# A minibinder interface on a Hymenobacter STAS/SEC14 protein

A lone tryptophan marked the binding site on the target, a STAS/SEC14 domain-containing protein from Hymenobacter. It sat on a helix beside a strand that mixed polar and hydrophobic side chains. The starting design was a 91-residue minibinder. All structures and binding outcomes described here came from computation, with nothing measured experimentally.

Target sequence: MLLNSLSFRTGGQCTLSLEQTDGWLRAVWSGYITSDDAMSGAMDYLAQVGPFHTLYLLNDNTNLRGPWFDSIEWLDRVWLPQAVQLGLRYIAHVVQADTHSDILTLTCSVPITNVLELQLFDDVASAQEWLRACQRPINPLARLSQAVRKP

Starting binder sequence: SEPEKKVEEVEELLEEVDENEDSEPEELLALLRRALRAIHNAIKIVFFYLDAVDEGDEEEIEELEKMLRKLRKYRKKVFRLKPEVTARMRQ

This is the structural model for those sequences.
Amino acid sequence: MLLNSLSFRTGGQCTLSLEQTDGWLRAVWSGYITSDDAMSGAMDYLAQVGPFHTLYLLNDNTNLRGPWFDSIEWLDRVWLPQAVQLGLRYIAHVVQADTHSDILTLTCSVPITNVLELQLFDDVASAQEWLRACQRPINPLARLSQAVRKP
Amino acid sequence: SEPEKKVEEVEELLEEVDENEDSEPEELLALLRRALRAIHNAIKIVFFYLDAVDEGDEEEIEELEKMLRKLRKYRKKVFRLKPEVTARMRQ
């Protein structure tokens, strides 16, 4: 379900969707994204997410171009606390494929807190598999096996 | 060369990661973060040299692209290991 779509002056775009079958929010970035554009999309997340109380975000930078943040201090000090307050617990971040570093500033400055985990991936499939692993309950077949194998 | 030295620094850090696979998860996570930072710095430097290299210097371009392929492989290793280590911390 599409929640919002932002188009920026440089032709860059950000879409935010609720992936109802998978149970996570997905932000997809494309084109040339400046720091101001990235802040705008991050603030849009805060405006849209409240009714859904989702714990999971797939942030897809695969088609993002350019150096979108030159400092992650704003993300760490301003955005993340608010996102966590609104329910965010797991971020799967798919790194940009272009010639510039996506994640240098994120890995250096964004802490893993006792309530939030951010992980990096080269592709959407790997990010999705990790989010599914975070969602999975105790394996029902393993529980049945334990019950059958009583001493 | 500067790109080669940066790749060597990454390889040294990844060697340290392998040597410490049985360390406390917090220590291993710190090493993986250092390795990832070094990988991203090295990738940035390789691209800087690729942007500056003479288009006719096919040998240097090929060497820089080879370094980039190695760095992306190293990054994939770190991307695989980090979630495994943080899962251990949650137990």

In the starting model, binder helix 3 supplied most of the interface. Its P83 rested against that tryptophan, W130, and target Q119, while its F79 lay against target V95, L120, F121 and D122. Binder R75 and K76 formed salt bridges with target D122, and binder R90 formed one with E117. Binder T86 hydrogen-bonded to target E117 and Q119. From helix 2, binder R37 leaned on target C108.

Each trial mutated the working design, meaning the best binder up to that point.

## Helix 3 and the target strand

Trial 1 set R72E against the starting design, and predicted binding was much weaker. Binder R72 had no persistent target contact, yet the glutamate variant could not be placed reliably on the target. The contacts did not explain this, although repulsion from nearby target D98 was one possibility. The mutation was dropped.

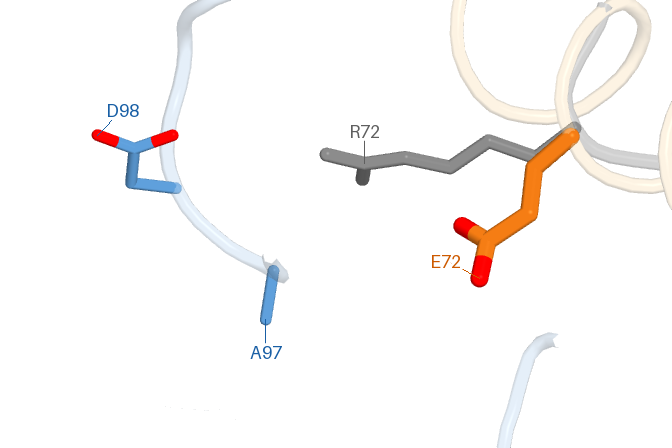
R72E laid onto the earlier design's pose near target A97 and D98, with the old side chain gray, the new one orange and target residues blue. Here and below, any dashes link polar atoms that lie close in one sampled model; the text goes by what most predictions agree on, which may be fewer bonds.

Where K82R was made, in trial 2, the binder's predicted affinity climbed. On helix 3, K82 had only grazed target I112 and Q119. Arginine settled against both and against V110, and hydrogen-bonded to Q119 and the L118 backbone. Its broad guanidinium group probably reached acceptors along the strand that lysine had missed. Binder L36 also gained contact with target T105, and K82R entered the working design.

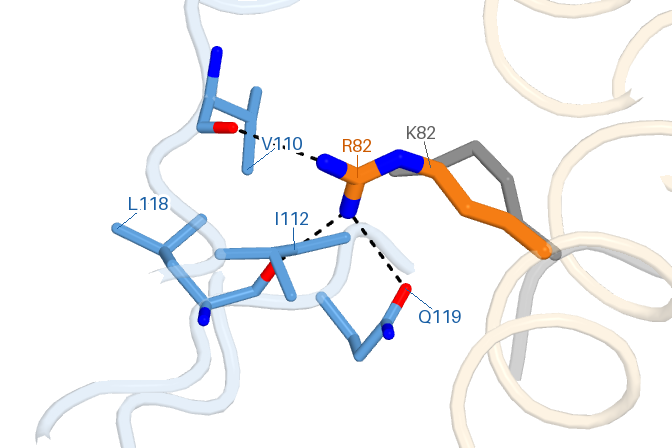
K82R with target V110, I112, L118 and Q119.

## Helix 2 and the far end of helix 3

Trial 3 introduced R33D/H40F/F47H/T86G, and the result was an improvement in modelled binding. On helix 2, H40 had hydrogen-bonded to target S101 and lain against S101 and L106. F40 instead met target I103 and T105, plausible partners for a nonpolar ring. Binder position 33 stayed in light contact with the loop around target C108, and H47 only brushed target T99, where F47 had packed. On helix 3, G86 gave up threonine's hydrogen bonds to target E117 and Q119.

The binder also shifted, adding a backbone hydrogen bond between its R82 and target Q119, and bringing its P83 onto target F121 and its R90 onto target Y90. All four mutations were carried forward, though none could be credited alone.

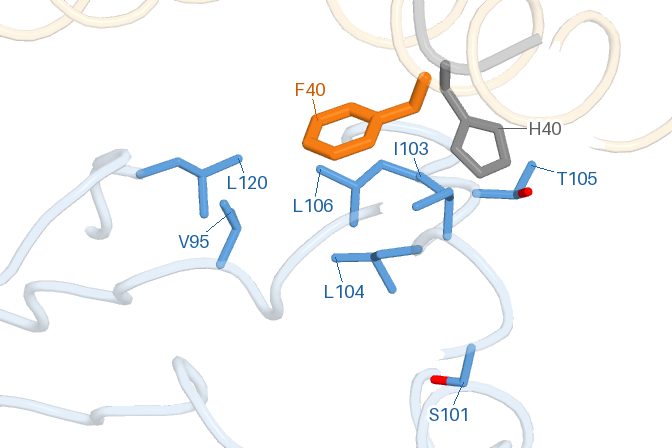
H40F among target S101, I103, T105 and L106.

Given D33Y/R90Q in trial 4, computed binding dropped sharply, and no dependable bound arrangement emerged. Binder D33 had only skimmed target C108 and V110, whereas R90 had lain on target Y90 and paired with E117. Losing that charge pair may have hurt, as may the bulky tyrosine, but their effects could not be separated. Neither mutation was kept.

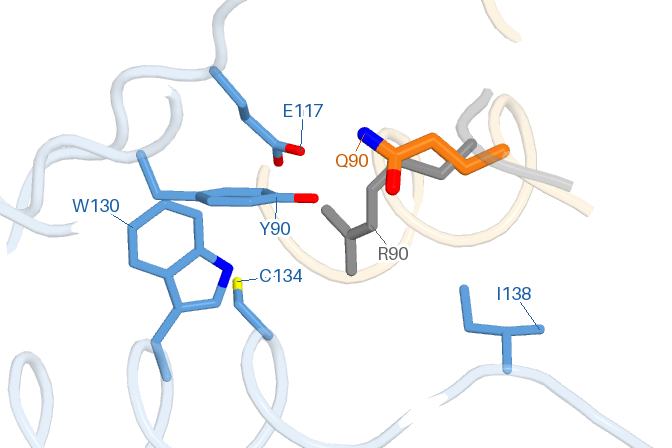
R90Q laid onto the earlier design's pose, near target Y90, E117 and W130.

## Around the V110 to I112 loop

Trial 5 compared R82H with the working design, and predicted binding was weaker. Histidine still touched and hydrogen-bonded to target Q119, but lacked arginine's bonds to the V110 and L118 backbones and its packing on V110 and I112. The shorter side chain apparently could not span loop and strand. Binder R90 also left target Y90. R82 stayed.

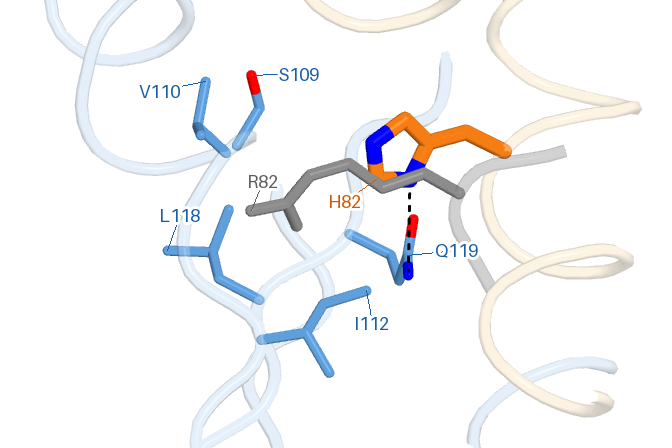
R82H with target V110, I112, L118 and Q119.

With R72N/M89L made in trial 6, modelled affinity climbed. Both helix 3 positions ended up with less contact: N72 lost arginine's glancing touch on target T99, and L89 only brushed target I112, where methionine had packed. The binder repositioned, bringing its K44 onto target L104 and its R75 onto T99, while its P83 left target W130. The gain may have come from that adjustment, but could not be assigned to either mutation. Both joined the working design.

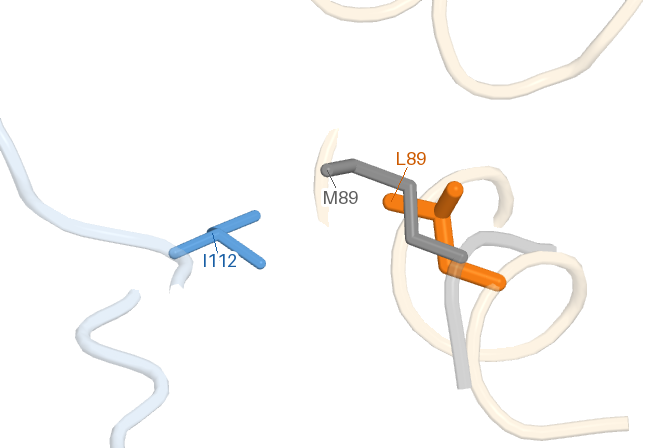
M89L beside target I112.

Introducing L36V in trial 7 brought a decline in predicted binding. This helix 2 position made only light contacts, with target V110 and L120 as leucine and with T105 and L120 as valine. Elsewhere, binder I43, K44 and R75 lost their packing on target I103, L104 and T99, respectively. The shorter, beta-branched valine may have altered how the helix sat. L36 was retained.

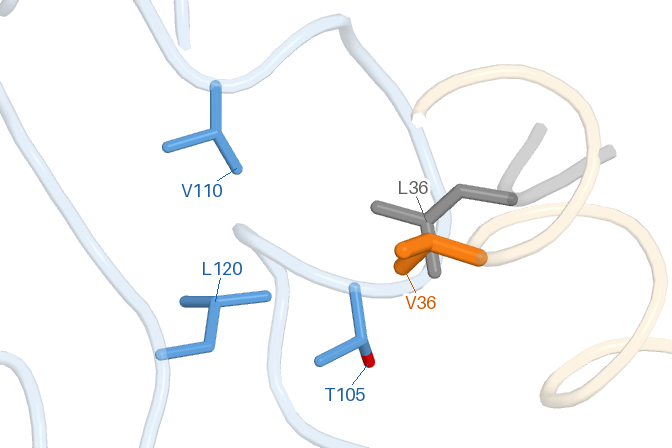
L36V with target T105, V110 and L120.

## The patch around D122

In trial 8, given R75K, computed binding stayed about level. Lysine preserved the salt bridge to target D122 but not the packing on T99, suggesting that charge was the more useful feature. Binder F40 moved from target I103 to T105, and P83 regained target W130, while binder I43 and K44 came away from I103 and L104. The working design kept R75.

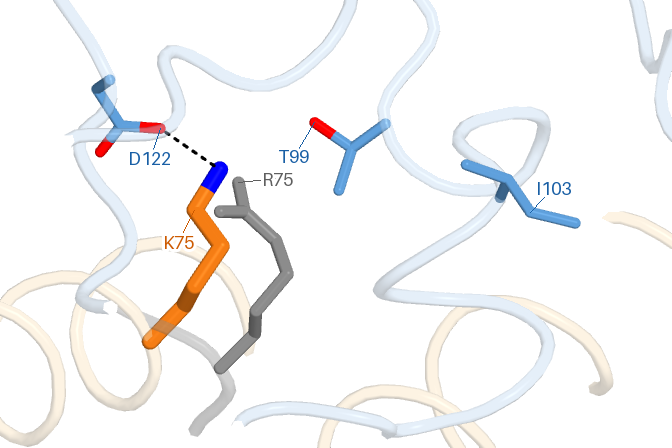
R75K with target T99, I103 and D122.

Against the working design, L29F/F79W in trial 9 was predicted to bind far more weakly. Both larger side chains kept the same target partners: I112 for position 29 on helix 2, and V95, L120, F121 and D122 for position 79. However, binder R82 lost its packing on target V110 and its backbone hydrogen bond with Q119. Binder R75 also left target T99, although P83 regained target W130. Extra bulk at either position may have disturbed the fit, and the pair was discarded.

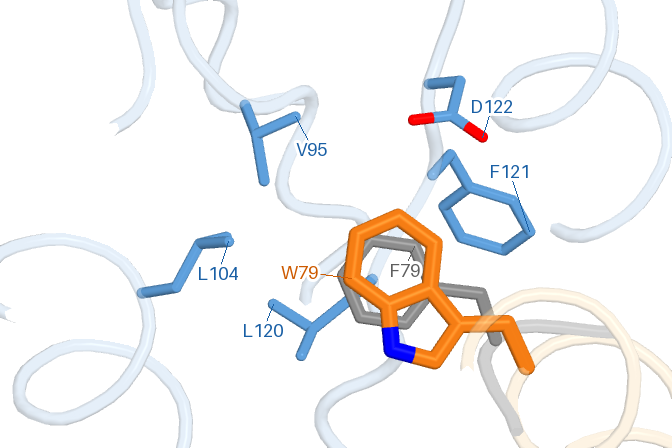
F79W among target V95, L120, F121 and D122.

Where R75Q/F79I was made, in trial 10, expected affinity fell steeply. Neutral Q75 lost the salt bridge to target D122 and the packing on T99, merely grazing V95. I79 kept target L120, F121 and D122 but no longer reached V95. The binder shifted: its F40 met target S101 and D102, its I43 and K44 lost their packing, and its R82 lost the bond to the target V110 backbone. The missing charge, the missing ring or both could have been responsible. Neither mutation was adopted.

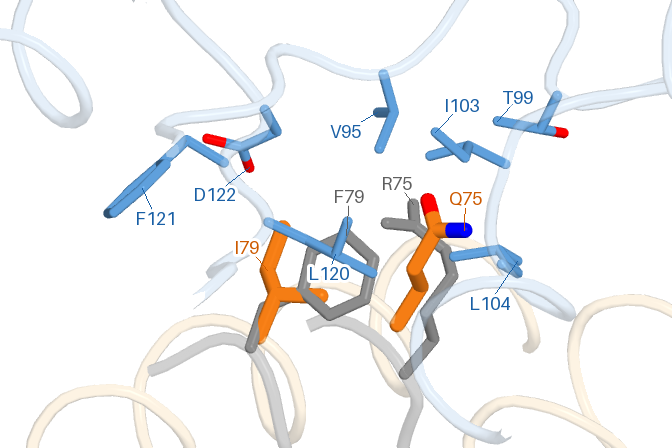
R75Q/F79I with target V95, T99, L120, F121 and D122.

## The flanks at C108 and E117

Trial 11 introduced R37Q/R90L, and modelled binding declined. Binder position 37 stayed at the fringe of target C108. L90 made only faint contact with target Y90 and E117, replacing arginine's packing and salt bridge, and binder I43 left target I103. The lost charge pair seemed the likelier cause, though it was not tested alone. Both arginines stayed.

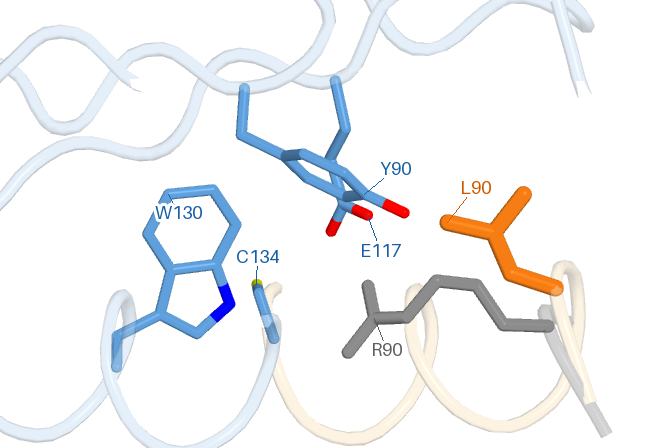
R90L near target Y90, E117, W130 and C134.

## Helix 2 against the H100 to L104 helix

Predicted binding, given K44V in trial 12, held roughly level. Lysine and valine both rested on target L104, which suggested that this contact relied on side-chain carbons and had little need of charge. The mutation was not carried forward.

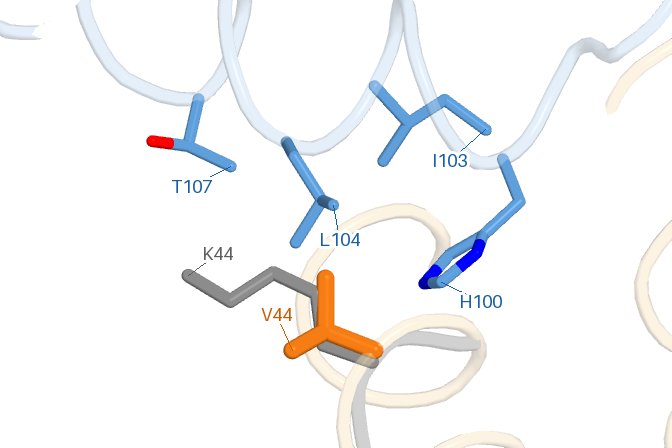
K44V with target H100, I103, L104 and T107.

Trial 13 set H47L against the working design, and the two were computed to be about equivalent. Leucine lay against target H100 as histidine had, although binder I43 lost contact with target I103. The imidazole ring appeared dispensable, but H47 remained.

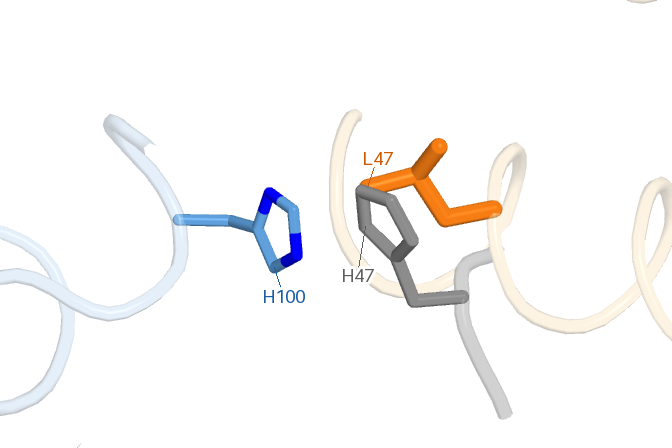
H47L beside target H100.

## Along the strand from L118 to F121

Where L36A/R82I was made, in trial 14, predicted affinity fell a long way, and the model found no convincing placement for the binder. Isoleucine had no side-chain donors to replace arginine's hydrogen bonds to target V110, L118 and Q119, while alanine removed bulk near V110 and L120. Both positions had been sensitive to single mutations, so both may have contributed. The pair was dropped.

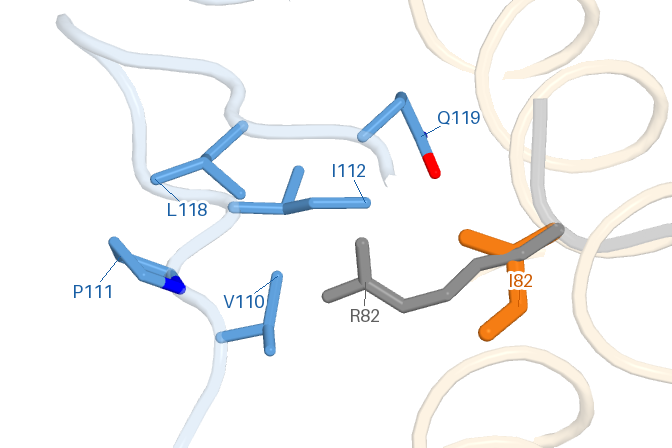
R82I laid onto the earlier design's pose, near target V110, I112, L118 and Q119.

Introducing R75Y/F79L in trial 15 produced a large decline in computed binding. Y75 only brushed target V95, giving up T99 and the D122 salt bridge. L79 kept target L120 and F121 but lost V95 and D122. Binder K76 gained a salt bridge to target D122, apparently too little to compensate, and binder I43 and K44 lost their packing. The two mutations' effects were inseparable, and neither was kept.

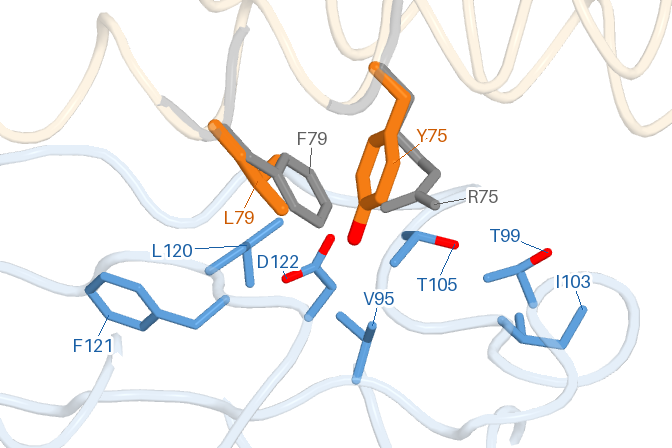
R75Y/F79L with target V95, T99, L120, F121 and D122.

## The whole interface

The best design came from trial 6 and carried R33D/H40F/F47H/R72N/K82R/T86G/M89L. It was predicted to bind far better than the start, with a confidently modelled interface.

Final binder sequence: SEPEKKVEEVEELLEEVDENEDSEPEELLALLDRALRAIFNAIKIVHFYLDAVDEGDEEEIEELEKMLRKLNKYRKKVFRLRPEVGARLRQ

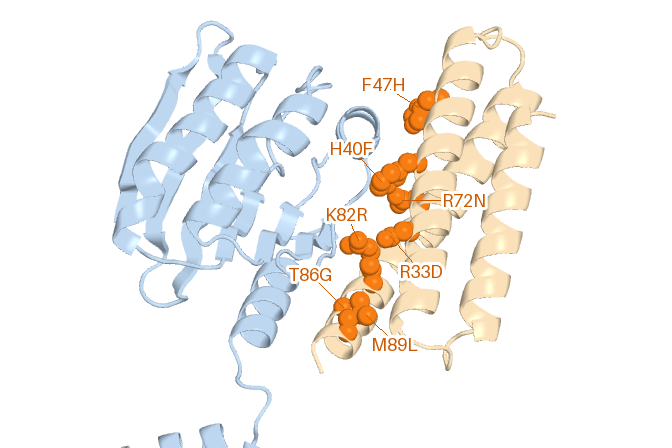
The final complex, with the target pale blue, the binder pale orange and side chains that differ from the start as orange spheres.

The predictions favored an interface carried by binder helix 3. The clearest preference was arginine at 82, linking the target's V110 to I112 loop with L118 and Q119 on the strand. Paired mutations also pointed, less directly, to phenylalanine at 79 against target V95, L120 and F121, a positive side chain at 75 for target D122, and arginine at 90 for target E117 and Y90.

On binder helix 2, the models preferred leucine to valine at 36, placed F40 and I43 on target I103, and tolerated valine at 44 and leucine at 47. They disfavored glutamate at 72, shorter side chains at 82, and combinations that replaced F79 or removed the positive charge at 75 or 90.